The target is the cupin type-1 domain of Arabidopsis thaliana germin-like protein subfamily 2 member 1.

Target sequence: QGLAKPGLTNNTFGALVTGANVMTIPGLNTLGVSLSRIDYAPGGLNPPHTHPRATEVVFVLEGTLDVGFLTTANKLISQSLKKGDVFAFPKGLVHFQKNNGDVPASVIAAFNSQLPGTQSLGATLFGSTPPVPDNILAQAFQTSPGTVK

Starting minibinder: DIIEVELNPTSDIEEGALYARTKNVEEYDLTERDIVNIILAVFGLVDLYERYGVPSGSKFRILYDMSKEEVDAYFVDEDGNETFLFRIEQ

Predicted complex (target, then binder):
Amino acid sequence: QGLAKPGLTNNTFGALVTGANVMTIPGLNTLGVSLSRIDYAPGGLNPPHTHPRATEVVFVLEGTLDVGFLTTANKLISQSLKKGDVFAFPKGLVHFQKNNGDVPASVIAAFNSQLPGTQSLGATLFGSTPPVPDNILAQAFQTSPGTVK
Amino acid sequence: DIIEVELNPTSDIEEGALYARTKNVEEYDLTERDIVNIILAVFGLVDLYERYGVPSGSKFRILYDMSKEEVDAYFVDEDGNETFLFRIEQ
Repeated sequence: QGLAKPGLTNNTFGALVTGANVMTIPGLNTLGVSLSRIDYAPGGLNPPHTHPRATEVVFVLEGTLDVGFLTTANKLISQSLKKGDVFAFPKGLVHFQKNNGDVPASVIAAFNSQLPGTQSLGATLFGSTPPVPDNILAQAFQTSPGTVK
Repeated sequence: DIIEVELNPTSDIEEGALYARTKNVEEYDLTERDIVNIILAVFGLVDLYERYGVPSGSKFRILYDMSKEEVDAYFVDEDGNETFLFRIEQ
């Protein structure tokens, strides 16, 4: 019970992997799928991030959740989800989830890999060790080097 | 008891969204096994979509038989014709 996967426990602003529930399904690990439960407080956000090695599927258990991902053509694909809804975030694409409701929301989050990986855009770009050089970030975001610090 | 889930790819082959809504979800007490069976079928469809894409106007349908714990997945073309793709059994 309660296996925490690296991609499922980080980068939340009011979103929490609660209980790290691992559903006991015989042979699930051999199918290369991992599962967890994620709870979102009202206003909770899983900020923009990627899973480099897995597609993520969510099934909404309770509440509502606004979700989206960005395509390689910079198109936002988004949807408001409610109980019973399913949404797939394609492998490697930037995506996010937010509970814009006033009650808690929860999902079963599933990955088609035991090692999906997670890169939060903000934490990765601005919190790496060693740091990404300021002149790279400033040019990339078209601002002064002092601003990216 | 049959739970129906329709997946709607809404974009081109490269980055299509797979969004689904479980019909009649309020009429049933879904167990964790039921949800996992549905999710596994969705991953099967994700694999097919990523490999082959789908024509514009088409979609997928999942039919989950809770009593048998069997999930059938279908392709649905723009005219509504269904083609069986695969079954997942427990």

All structures and binding effects described here are computed predictions, not experimental measurements.

Step 1 applies Ala20→Val/Leu30→Ile/Val46→Ser to the starting binder, which is the reference until a better design replaces it. Binder strand residue Ala20 pairs with the backbone of target Val86, loop residue Leu30 touches target Phe59, and helix residue Val46 meets target Thr55. Computed binding goes down. Val20 adds packing and Ile30 keeps its partner, but Ser46 hardly reaches Thr55. That loss may contribute, although the mutations are not separated.

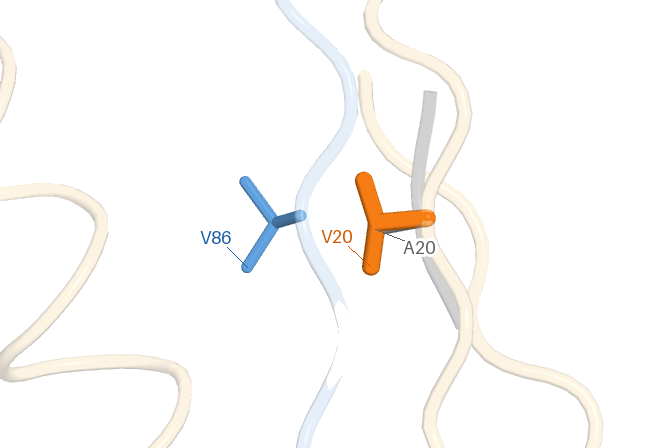
Ala20→Val beside target Val86, with the old side chain gray, the new one orange and the target blue. These views use one predicted model apiece and draw its polar contacts as dashes; only those that persist from model to model count as bonds in the text.

Step 2 introduces Glu15→Gln/Val25→Asp/Glu32→Asp. In the binder's loops, Glu15 hydrogen-bonds to target Thr72 and contacts Thr71 and Leu93, while Val25 touches target Gly84; helical Glu32 meets target Met23. The variant scores below the reference. Asp25 gains a salt bridge to target Lys82, but Gln15 touches only target Pro90 and the shorter Asp32 grazes Met23. The losses plausibly outweigh the new charge pair.

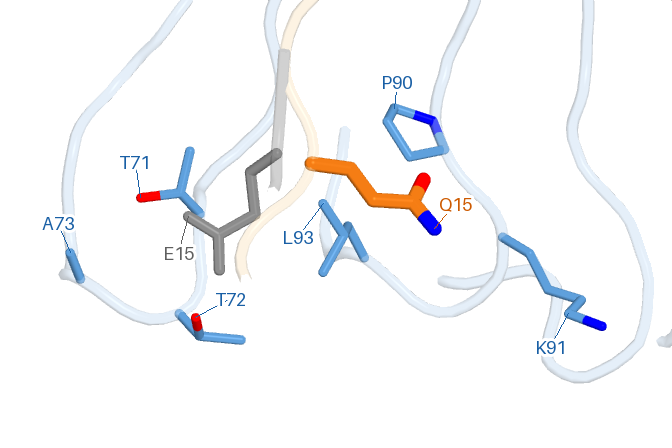
Glu15→Gln near target Thr71, Thr72, Pro90 and Leu93.

Step 3 makes Arg33→Ala/Val42→Leu in the binder helix, where Arg33 has no stable partner and Val42 rests against target Val57 and Val86. The modelled interface deteriorates. Ala33 only brushes target Ile25, and Leu42 loses Val57, suggesting that leucine fits this spot less well than compact valine.

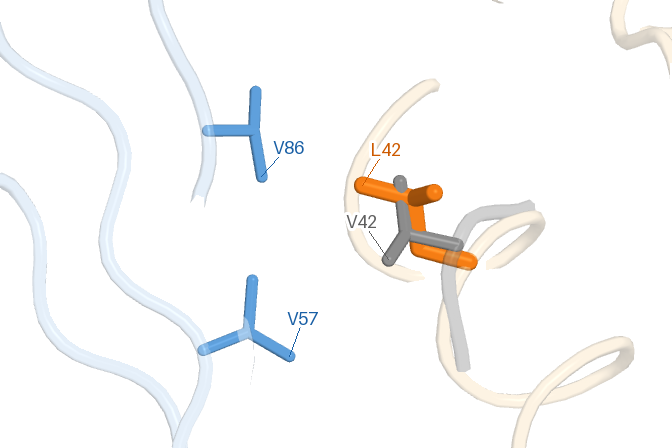
Val42→Leu with target Val57 and Val86.

Step 4 tests the loop mutations Gly16→Tyr/Thr22→His. Gly16 lightly touches target Phe69 and Pro90, and Thr22 hydrogen-bonds to target Gly84 through both backbone and side chain. The pair is disfavored by the calculation. Tyr16 bonds to target Thr55 and lies against Pro90, but His22 loses its hydrogen bonds to Gly84, possibly loosening the end of the strand pairing.

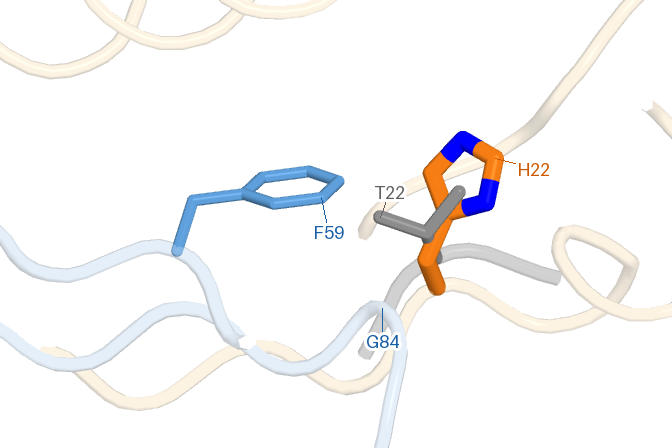
Thr22→His with target Phe59 and Gly84.

Step 5, Ala20→Asn, alters the strand position paired with target Val86. Computed binding is essentially unchanged. Asn20 adds packing and a hydrogen bond to the Val86 backbone, perhaps offset by contacts lost at binder Tyr19 and Arg21.

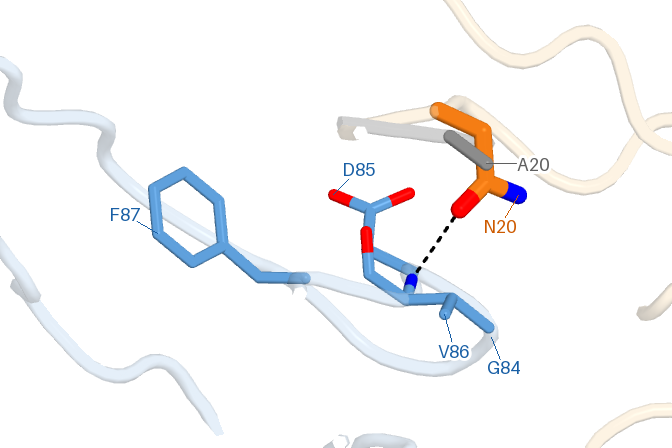
Ala20→Asn alongside target Gly84 to Phe87.

Step 6 tries Ala20→Leu at the same backbone-paired site. The variant scores level with the reference. Leu20 now leans on target Val86 while binder Val42 loses it, so one hydrophobic contact may simply replace another.

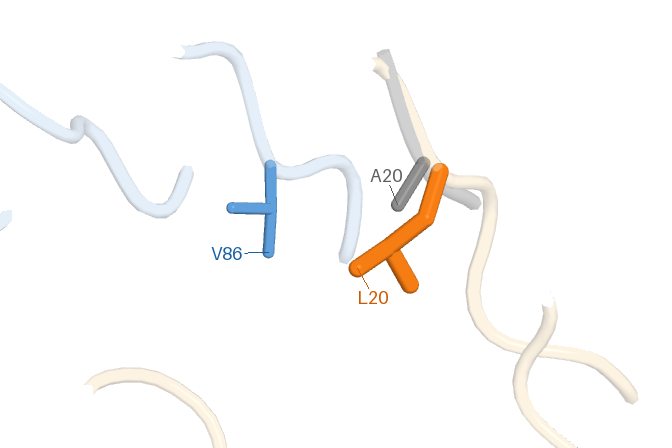
Ala20→Leu beside target Val86.

Step 7, Arg21→His, replaces a strand residue that forms a salt bridge with target Asp85 but lies near the like-charged target Lys82. The calculation shows no clear preference. His21 hydrogen-bonds to both, and reduced repulsion may balance the lost salt bridge.

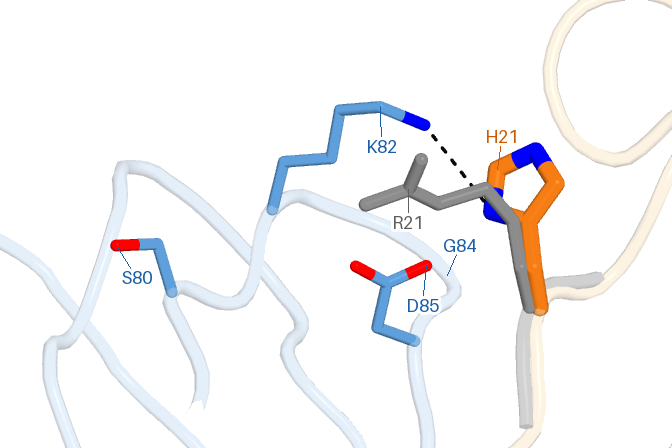
Arg21→His near target Lys82 and Asp85.

Step 8 applies Tyr19→Phe/Ile39→Gln, still to the starting design. On the strand, Tyr19 contacts target Gln79, Leu81, Asp85 and Phe87; on the helix, Ile39 contacts target Phe59, Ile108 and Ala110. The modelled interface improves, and this design becomes the reference. Phe19 keeps the same partners without a hydroxyl. Gln39 lies against target Val57 and Ala110 and hydrogen-bonds to the backbones of Val57 and Ile108. Its amide probably satisfies polar main-chain groups within an otherwise hydrophobic patch.

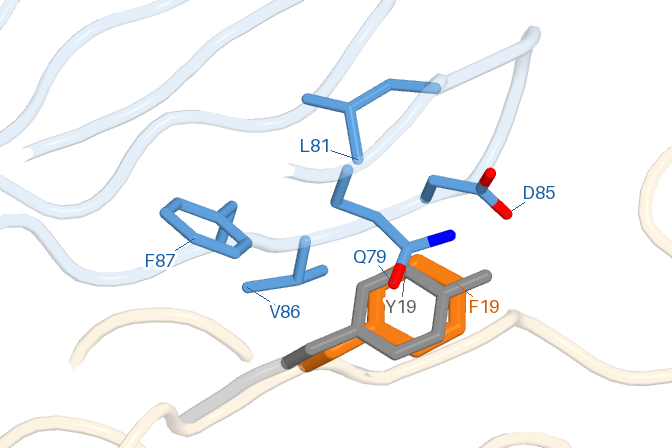
Tyr19→Phe among target Gln79, Leu81, Asp85 and Phe87.

Step 9 makes Phe19→His/Arg21→His, changing that aromatic residue and the arginine bridged to target Asp85. The variant is predicted to bind worse. His21 again bonds to target Lys82 and Asp85, whereas His19 retains only target Gln79 and Phe87. Because Arg21→His alone is neutral in step 7, the smaller, more polar ring at position 19 is the likelier cause.

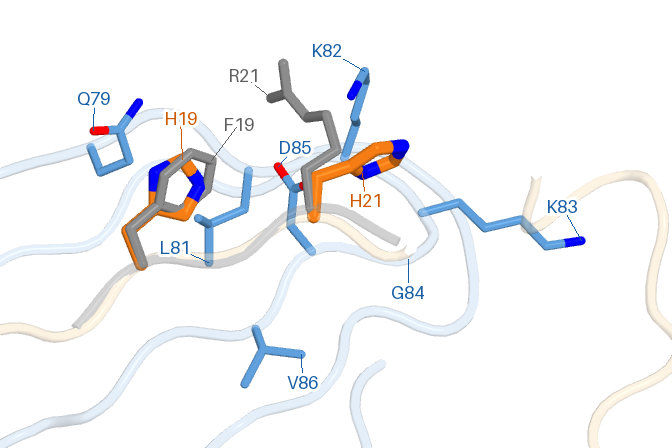
Phe19→His/Arg21→His with target Gln79, Leu81, Lys82 and Asp85.

Step 10, Ala17→Glu, changes a loop residue touching target Phe69. Computed binding holds steady, and the reference is retained. Glu17 instead contacts target Ile77 and Phe87 and hydrogen-bonds to Gln79, gains that may only repay the cost of placing a charge beside hydrophobic groups.

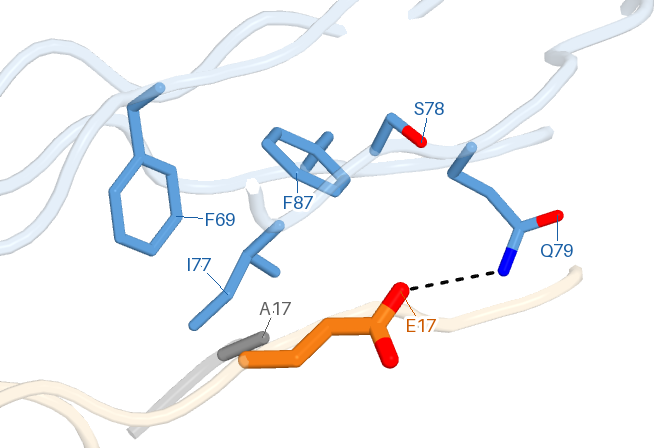
Ala17→Glu near target Phe69, Ile77, Gln79 and Phe87.

Step 11 introduces Ala20→Trp where alanine meets target Val86 through the backbone alone. The design scores slightly above the reference and replaces it. Trp20 adds side-chain contact with Val86, and binder Leu18 settles against target Ala88. Leucine at position 20 produces both contacts without benefit, so they do not fully explain this small gain.

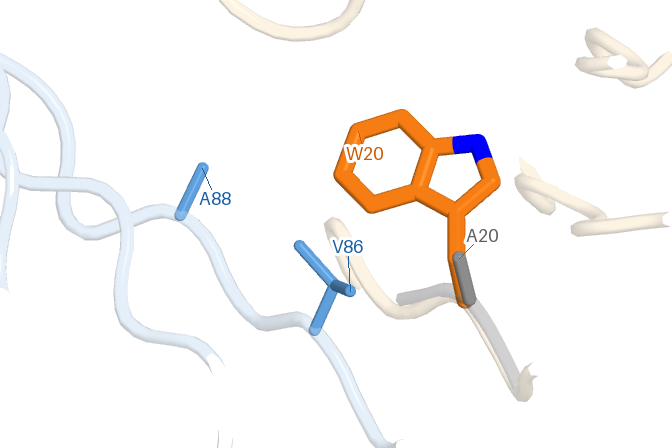
Ala20→Trp with target Val86 and Ala88.

Step 12 is the reversion Gln39→Ile, at the helix position bonded to the backbones of target Val57 and Ile108. Computed binding goes down. Ile39 contacts only target Ala110, and its side chain cannot form hydrogen bonds. This single mutation isolates a preference for glutamine, probably owing to those bonds.

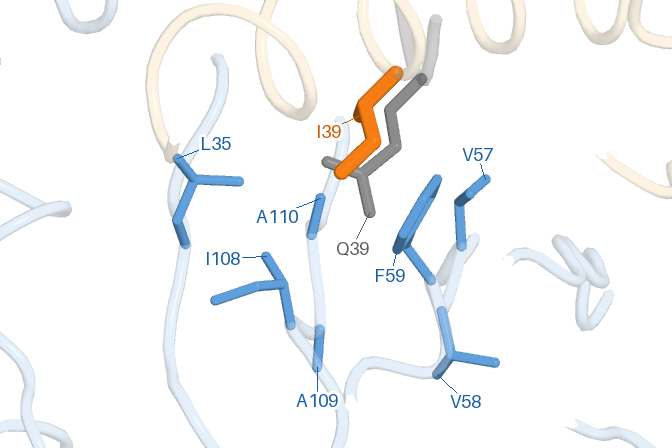
Gln39→Ile among target Val57, Phe59, Ile108 and Ala110.

Step 13 combines Trp20→Ala/Thr22→Ile/Val71→Ile. Trp20 lies on target Val86, Thr22 bonds to target Gly84, and Val71, on another binder strand, has no lasting target contact. The combination is favored by the calculation and becomes the reference. Ala20 preserves the strand pairing, and Ile71 remains off the interface. Ile22 gives up the hydroxyl bond but keeps the backbone bond to Gly84 and reaches target Phe59. This hydrophobic contact is a plausible source of the gain, though no variant isolates it.

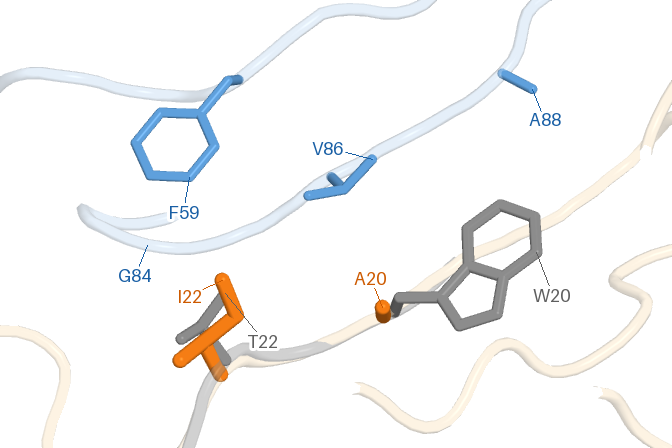
Trp20→Ala/Thr22→Ile with target Phe59, Gly84, Val86 and Ala88.

Step 14 tests Ile13→Tyr/Phe19→Leu/Glu32→Leu. In the reference, loop residue Ile13 touches target Thr71 and Ala73, Phe19 covers the patch around target Leu81 and Phe87, and Glu32 bonds to the backbones of target Gln1, Leu3 and Ala4. The modelled interface deteriorates. Tyr13 shifts to target Pro90, Leu19 loses Leu81, and Leu32 exchanges the hydrogen bonds for nonpolar contact with target Leu3, Ile25 and Ile108. Any of these changes could be responsible.

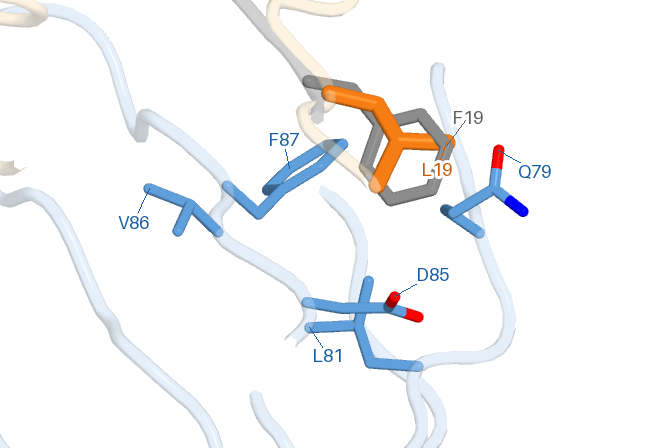
Phe19→Leu among target Gln79, Leu81, Asp85 and Phe87.

The best design overall comes from step 13 and carries Tyr19→Phe/Thr22→Ile/Ile39→Gln/Val71→Ile. It is predicted to bind far better than the start, with a confidently modelled interface.

Final sequence: DIIEVELNPTSDIEEGALFARIKNVEEYDLTERDIVNIQLAVFGLVDLYERYGVPSGSKFRILYDMSKEEIDAYFVDEDGNETFLFRIEQ

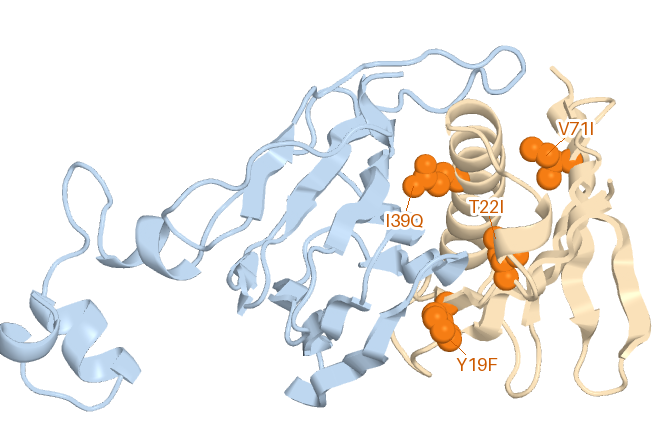
The final complex, with the target pale blue, the binder pale orange and side chains that differ from the start as orange spheres.

The predictions favor a binder whose backbone at positions 18, 20 and 22 pairs with target Ala88, Val86 and Gly84. Along this segment, the preferred design places phenylalanine at 19 against target Leu81 and Phe87, and isoleucine at 22 against target Phe59. Position 20 tolerates small and large side chains, and position 21 accepts arginine or histidine beside target Asp85. On the helix, hydrophobic Ile35, Val42 and Phe43 cover the target strands around Val57, Phe59 and Ala110. The clearest single preference is glutamine over isoleucine at 39, where an amide can reach the target backbone.

Changes to avoid, each disfavored only in combination with others, include histidine or leucine at binder position 19, histidine at 22, leucine at 42, serine at 46, and the tested replacements of the glutamates at 15 and 32.